Scientist: The target is an HTH marR-type domain-containing protein from Pseudomonadota, possibly just one domain of it: MPIRSKCACTRVRRAARVLTSLYDEALATTGLTIAQFALLRAVGRLETPNVSELAEEMALERSTLGRNVLVLQRMRLLDVTEGDDLRARRITMTTRAQRLVSSCLPKWEQAQRKVEARLGKEGVSTLFGLLERLEAVT

The starting design is a 90-residue minibinder: NEEGEEGEEEEEEEEEIEAANLGYQVYELLEAIEKGTSEELWAEVFEQVKGNKKLYDMLLQNLQDHLAEVKDPAAKRKVREYIRELKALQ

How does it sit?

Colleague: Its helix 1 runs from the target's V71, R74 and M75 to R96, R99 and S103, while its helix 3 meets the target's T29, T30, G31 and K107. All structures and binding outcomes here are computed, not measured.

Scientist: Taking this as the reference, is the E13D/M58P/D65S variant going to bind worse?

Colleague: Yes, far worse in the prediction, with no reliable placement. The binder's E13 and D65 had salt bridges to target R74 and K107, and its M58 lay against target residues 29 to 31. Proline may also disrupt helix 3, but the effects can't be separated.

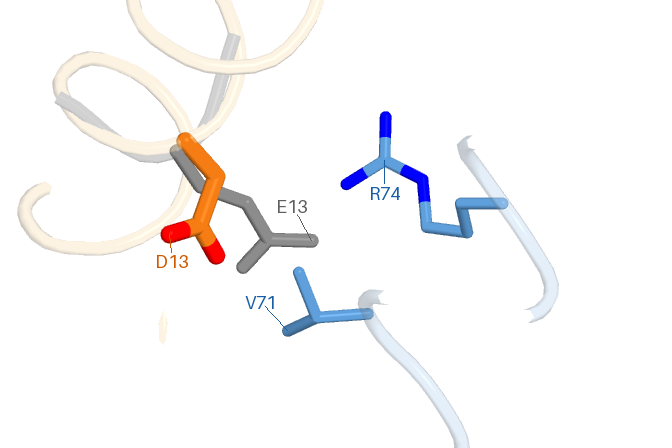
E13D near target V71 and R74, overlaid on the earlier pose, with the old side chain gray, the new orange and target residues blue. Only one of the repeated predictions is pictured each time, with dashes for its possible hydrogen bonds; the text follows the consensus of the predictions, so the two can differ.

Scientist: Would Y24H compromise the binder's hold?

Colleague: Yes, severely, and the modelled pose becomes uncertain. The tyrosine rests on target R96 and R99 and hydrogen-bonds to R99. Histidine probably lacks the reach to do both.

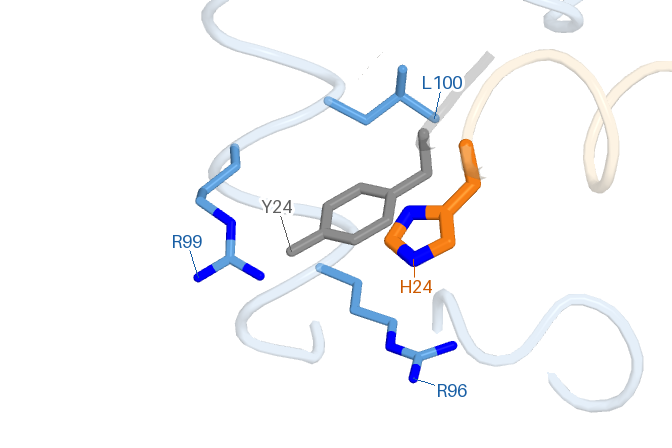
Y24H beside target R96, R99 and L100.

Scientist: Tell me whether E13I leaves binding better or worse.

Colleague: Better, as predicted, so it becomes the reference. Isoleucine keeps the contact with target V71 and gives up the salt bridge to R74, which the binder's E10 takes over. A hydrocarbon side chain likely suits that valine better.

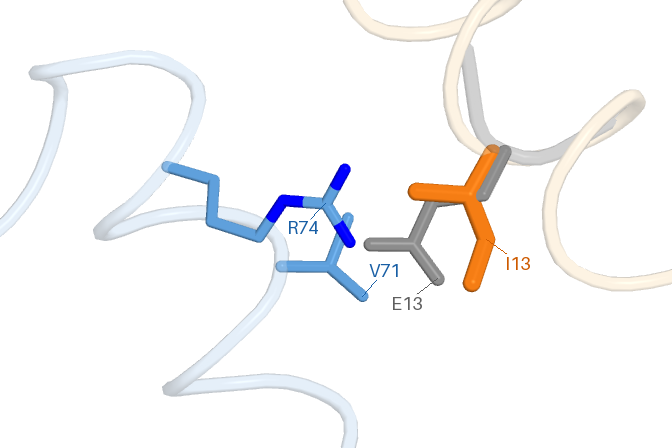
E13I beside target V71 and R74.

Scientist: Does it bind better with A19E/A20G?

Colleague: No, predicted binding is worse. Position 19 hardly reaches the target either way. Glycine trades alanine's packing on target M75 for a backbone hydrogen bond with G31, and may loosen the helix. The binder's E10 also loses target R74, and its M58 loses T30.

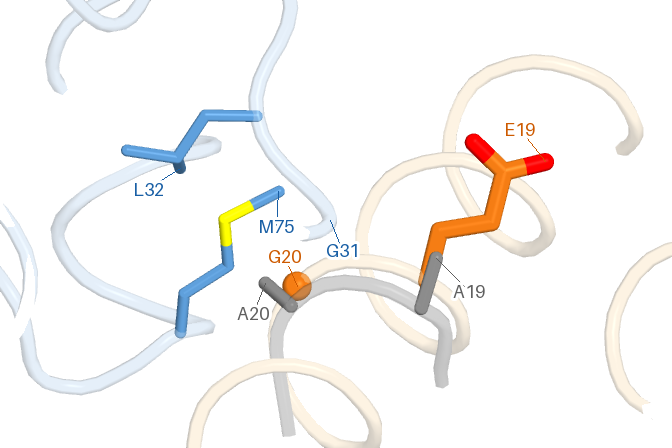
A20G and A19E near target G31, L32 and M75.

Scientist: Say whether E16R raises binding.

Colleague: It doesn't; it lowers it in the model. Glutamate hydrogen-bonds to target Q36, whereas arginine only grazes G31, Q36 and M75. Positive charge may also be unwelcome on this arginine-rich target.

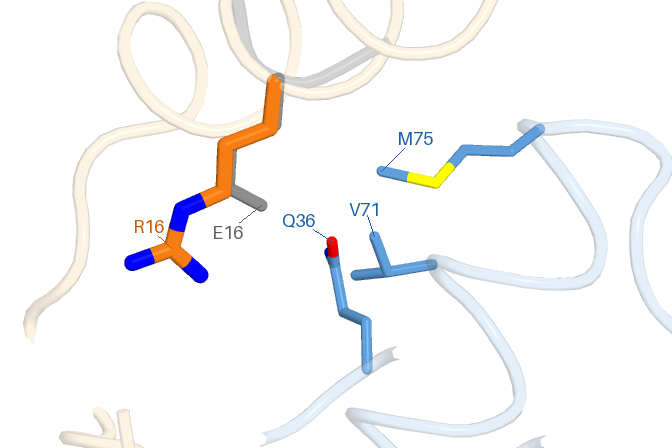
E16R near target Q36, V71 and M75.

Scientist: Is E14S/I17S/N21F going to bind worse?

Colleague: Yes, much worse by prediction, without a dependable pose. In the reference, E14 only brushes target R74, but I17 packs against R74 and M75, and N21 hydrogen-bonds to R76 and R96. Removing both packing and polar partners could explain it.

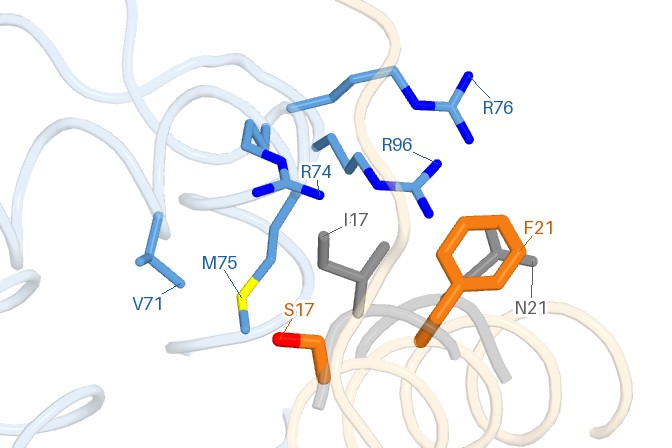
N21F and I17S, overlaid on the earlier pose, near target R74, M75, R76 and R96.

Scientist: Would D65N weaken the hold?

Colleague: Yes, the expected loss is large. Aspartate forms a salt bridge with target K107, while asparagine merely skims T29. Their shapes are so similar that the charge is probably what matters.

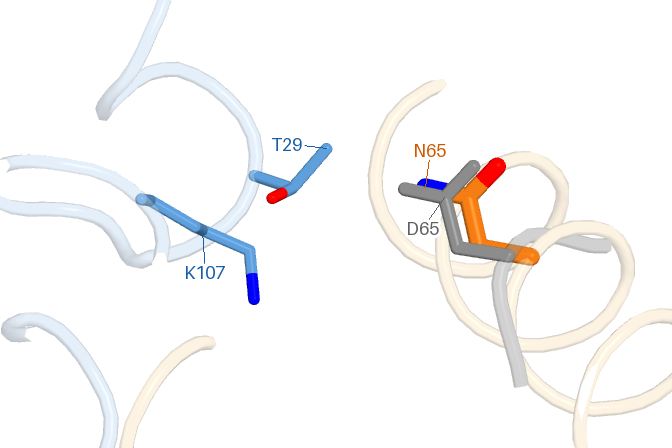
D65N beside target T29 and K107.

Scientist: Is A20V/Q64K better or worse than the reference?

Colleague: Better in the prediction, and both replacements carry forward. Valine extends alanine's contact with target M75 to G31 and L77, although the binder's E16 loses its bond to Q36 and its M58 leaves G31. Position 64 makes no lasting contact, so fuller packing at 20 is the likely, though untested, cause.

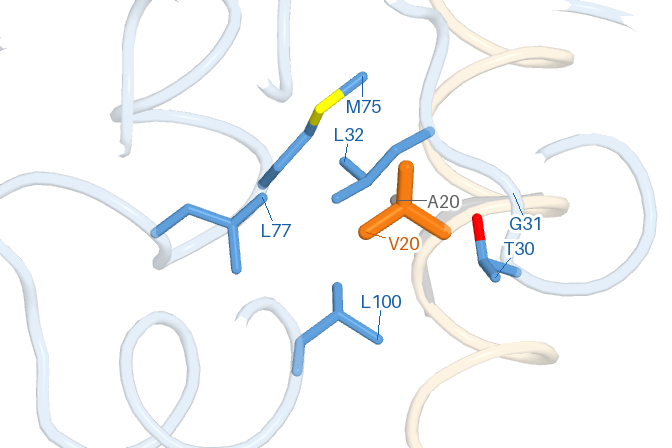
A20V among target G31, M75, L77 and their neighbors.

Scientist: Does E14K/A19F/N21H improve binding?

Colleague: No, it is predicted to be far worse, with no trustworthy placement. The binder's E14 and A19 were marginal contacts, while its N21 hydrogen-bonded to target R96. Disturbing that bond or putting lysine near target R74 could each hurt.

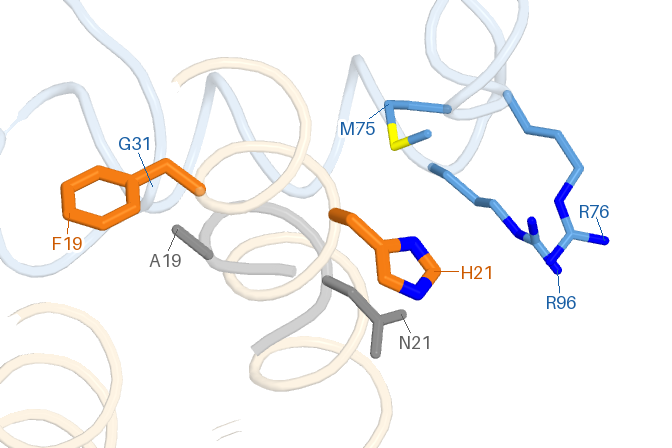
N21H and A19F near target G31, M75, R76 and R96.

Scientist: Say whether E10Q/I17V/D65V raises binding.

Colleague: It doesn't; computed binding drops sharply and the pose is unresolved. This removes the acids that pair with target R74 and K107, and shortens the side chain lying on R74 and M75. Given D65N, losing that aspartate might be enough.

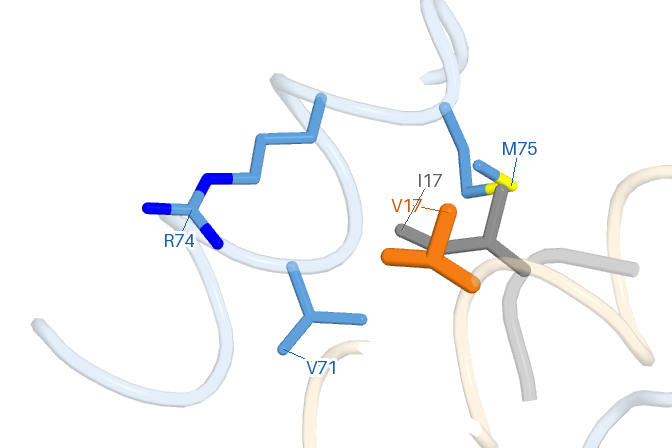
I17V beside target V71, R74 and M75.

Scientist: Will V20F/Y27E bind worse?

Colleague: Yes, far worse in the model, which finds no convincing pose. Phenylalanine may crowd valine's place among target G31, M75 and L77, while glutamate removes the ring that lay on R99 and S103.

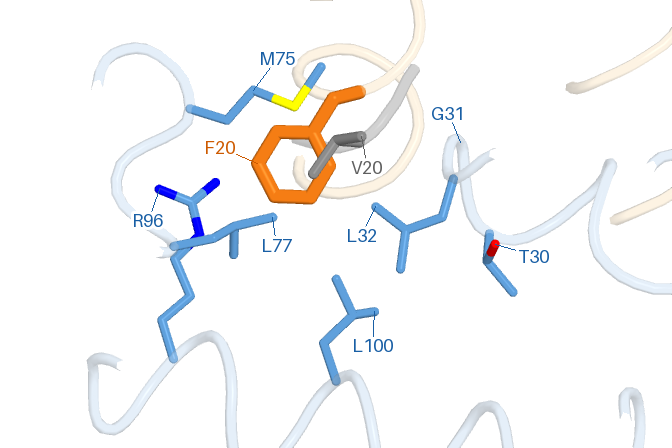
V20F among target G31, M75, L77 and their neighbors.

Scientist: Would E16Q/Y27I/K87E compromise the hold?

Colleague: Unlikely; it is predicted to tighten, and this becomes the reference. Q16 hydrogen-bonds to target Q36, which E16 was only brushing. I27 keeps the tyrosine's contacts with target R99 and S103 and adds L100, a natural hydrophobic partner. Position 87 stays out of contact. The binder's E14 and E31 also gain salt bridges to target R74 and R99, so no single replacement can take the credit.

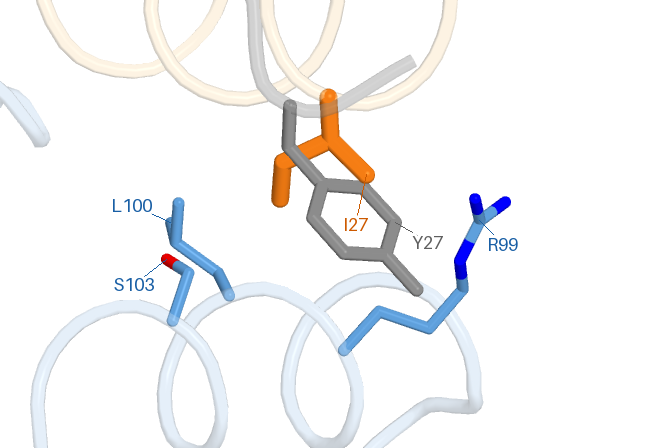
Y27I beside target R99, L100 and S103.

Scientist: Does E14W leave binding better or worse?

Colleague: Worse, by prediction. The salt bridge to target R74 goes, and tryptophan finds no stable contact instead, suggesting that charge is more useful here than bulk.

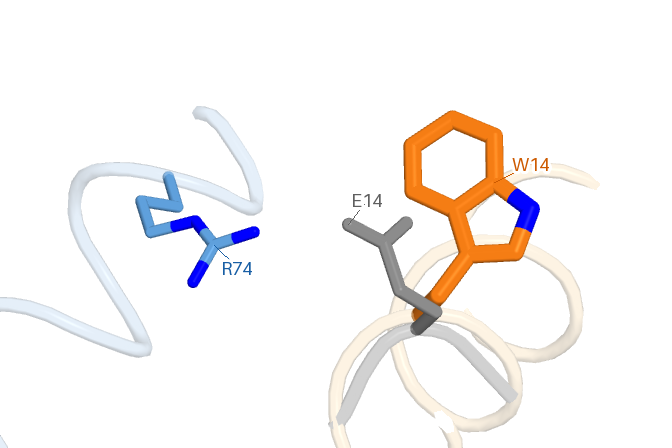
E14W near target R74.

Scientist: Does it bind better with A19Q/Y24W/N62Y?

Colleague: No, the model has it much worse. Position 19 stays marginal. W24 keeps target R96 but loses the packing and hydrogen bond with R99. Y62 lies against target T29 without asparagine's bond to its backbone. The binder's Q16 gains target G31 and M75, while its M58 loses T30. The larger rings apparently can't make up for the lost hydrogen bonds.

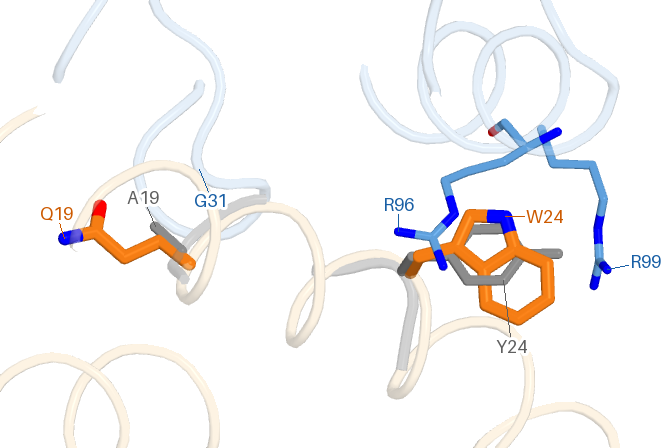
Y24W and A19Q near target G31, R96 and R99.

Scientist: Say whether E15M/R77A/Q90R raises binding.

Colleague: It doesn't; predicted binding is about flat, so the reference stays. None of these binder positions holds a contact with the target before or after.

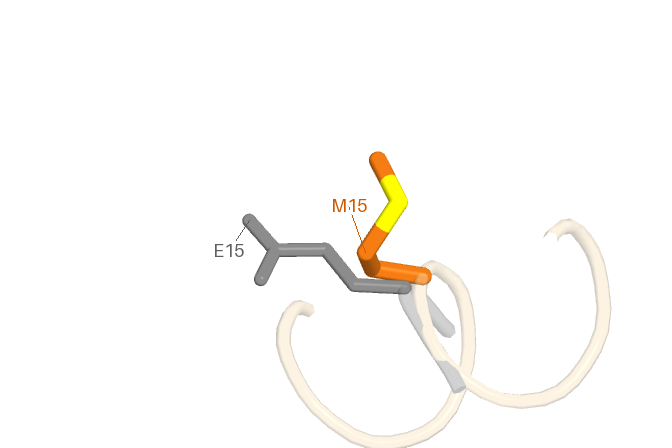
E15M, with no target residue close enough to draw.

Scientist: Is A19R/V20A/G23R going to bind worse?

Colleague: Yes, the computed drop is large. R19 only grazes target G31, and alanine gives up valine's packing on G31, M75 and L77. R23, unlike the glycine, packs against target T30 and L100 and hydrogen-bonds to S103. The binder's Q16 and Y24 also gain target M75 and L100, respectively. Lost packing at 20 and added positive charge may outweigh these gains.

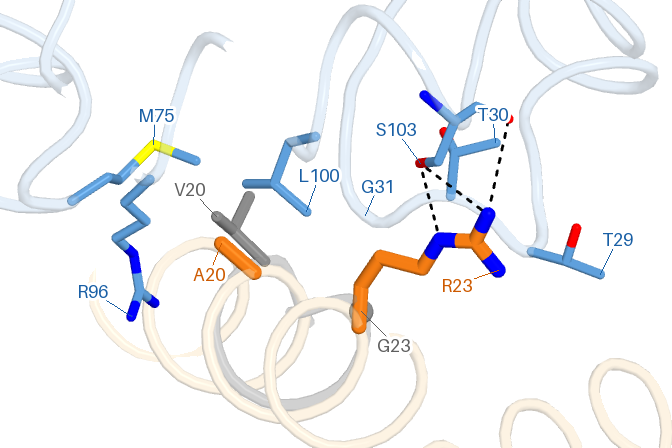
V20A and G23R near target T30, G31, M75, L100 and S103.

Scientist: Would L30D/F46V/P73E loosen the hold?

Colleague: Unlikely; the predicted hold is about the same, and the reference is kept. None of these binder positions engages the target. The binder's Q16 picks up target M75 and the G31 backbone, without evident benefit.

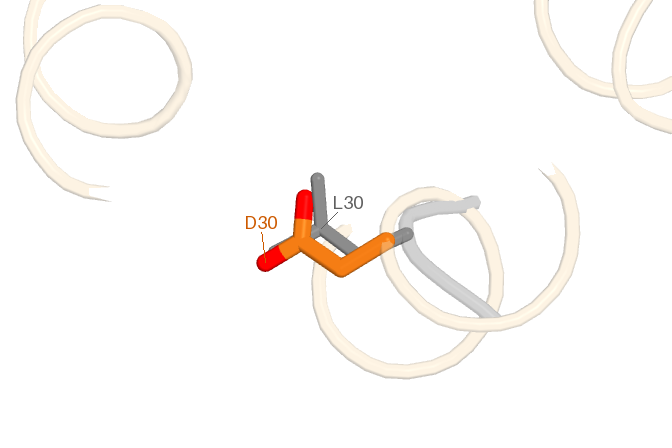
L30D, with no target residue close enough to draw.

Scientist: Tell me whether V20W is better or worse.

Colleague: Far worse in the prediction, with no credible pose. Tryptophan is probably too large for the space valine fills among target G31, M75 and L77.

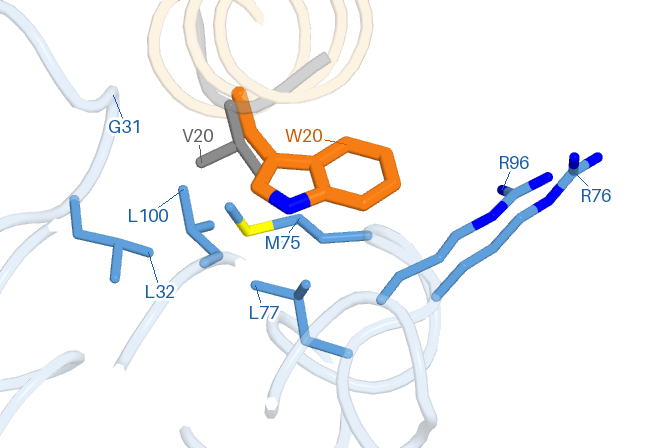
V20W among target G31, M75, L77 and their neighbors.

Scientist: Which design is best overall?

Colleague: The one carrying E13I/E16Q/A20V/Y27I/Q64K/K87E, with a confidently modelled interface and far better predicted binding than the start: NEEGEEGEEEEEIEEQIEAVNLGYQVIELLEAIEKGTSEELWAEVFEQVKGNKKLYDMLLQNLKDHLAEVKDPAAKRKVREYIRELEALQ

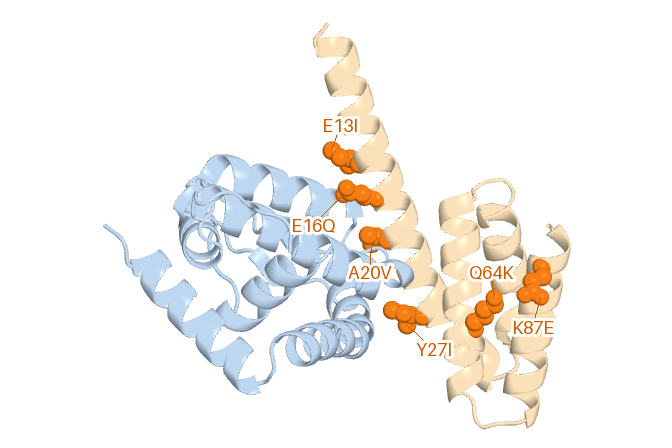
The final complex, with the target pale blue, the binder pale orange and the changed side chains as orange spheres.

Scientist: So what does this target want from a binder?

Colleague: The predictions favor branched hydrophobic side chains along helix 1: I13 on target V71, I17 on R74 and M75, V20 among G31, M75 and L77, and I27 by L100. They favor acids facing the target's positive charges: E10 and E14 at R74, E31 at R99 and especially D65 at K107. The binder's Y24 both packs and hydrogen-bonds at target R99, while its Q16, N21 and N62 bond to Q36, R96 and the T29 backbone. Its M58 and Q61 add packing around target T29.

Single replacements support positions 13, 14, 16, 20, 24 and 65 most directly; the rest is inferred from contacts and combined steps. The predictions argue against neutralizing D65, histidine at 24, arginine at 16 and tryptophan at 14 or 20. Steps that shrink V20 or A20, or alter I17 or N21, also fare poorly, though always alongside other replacements.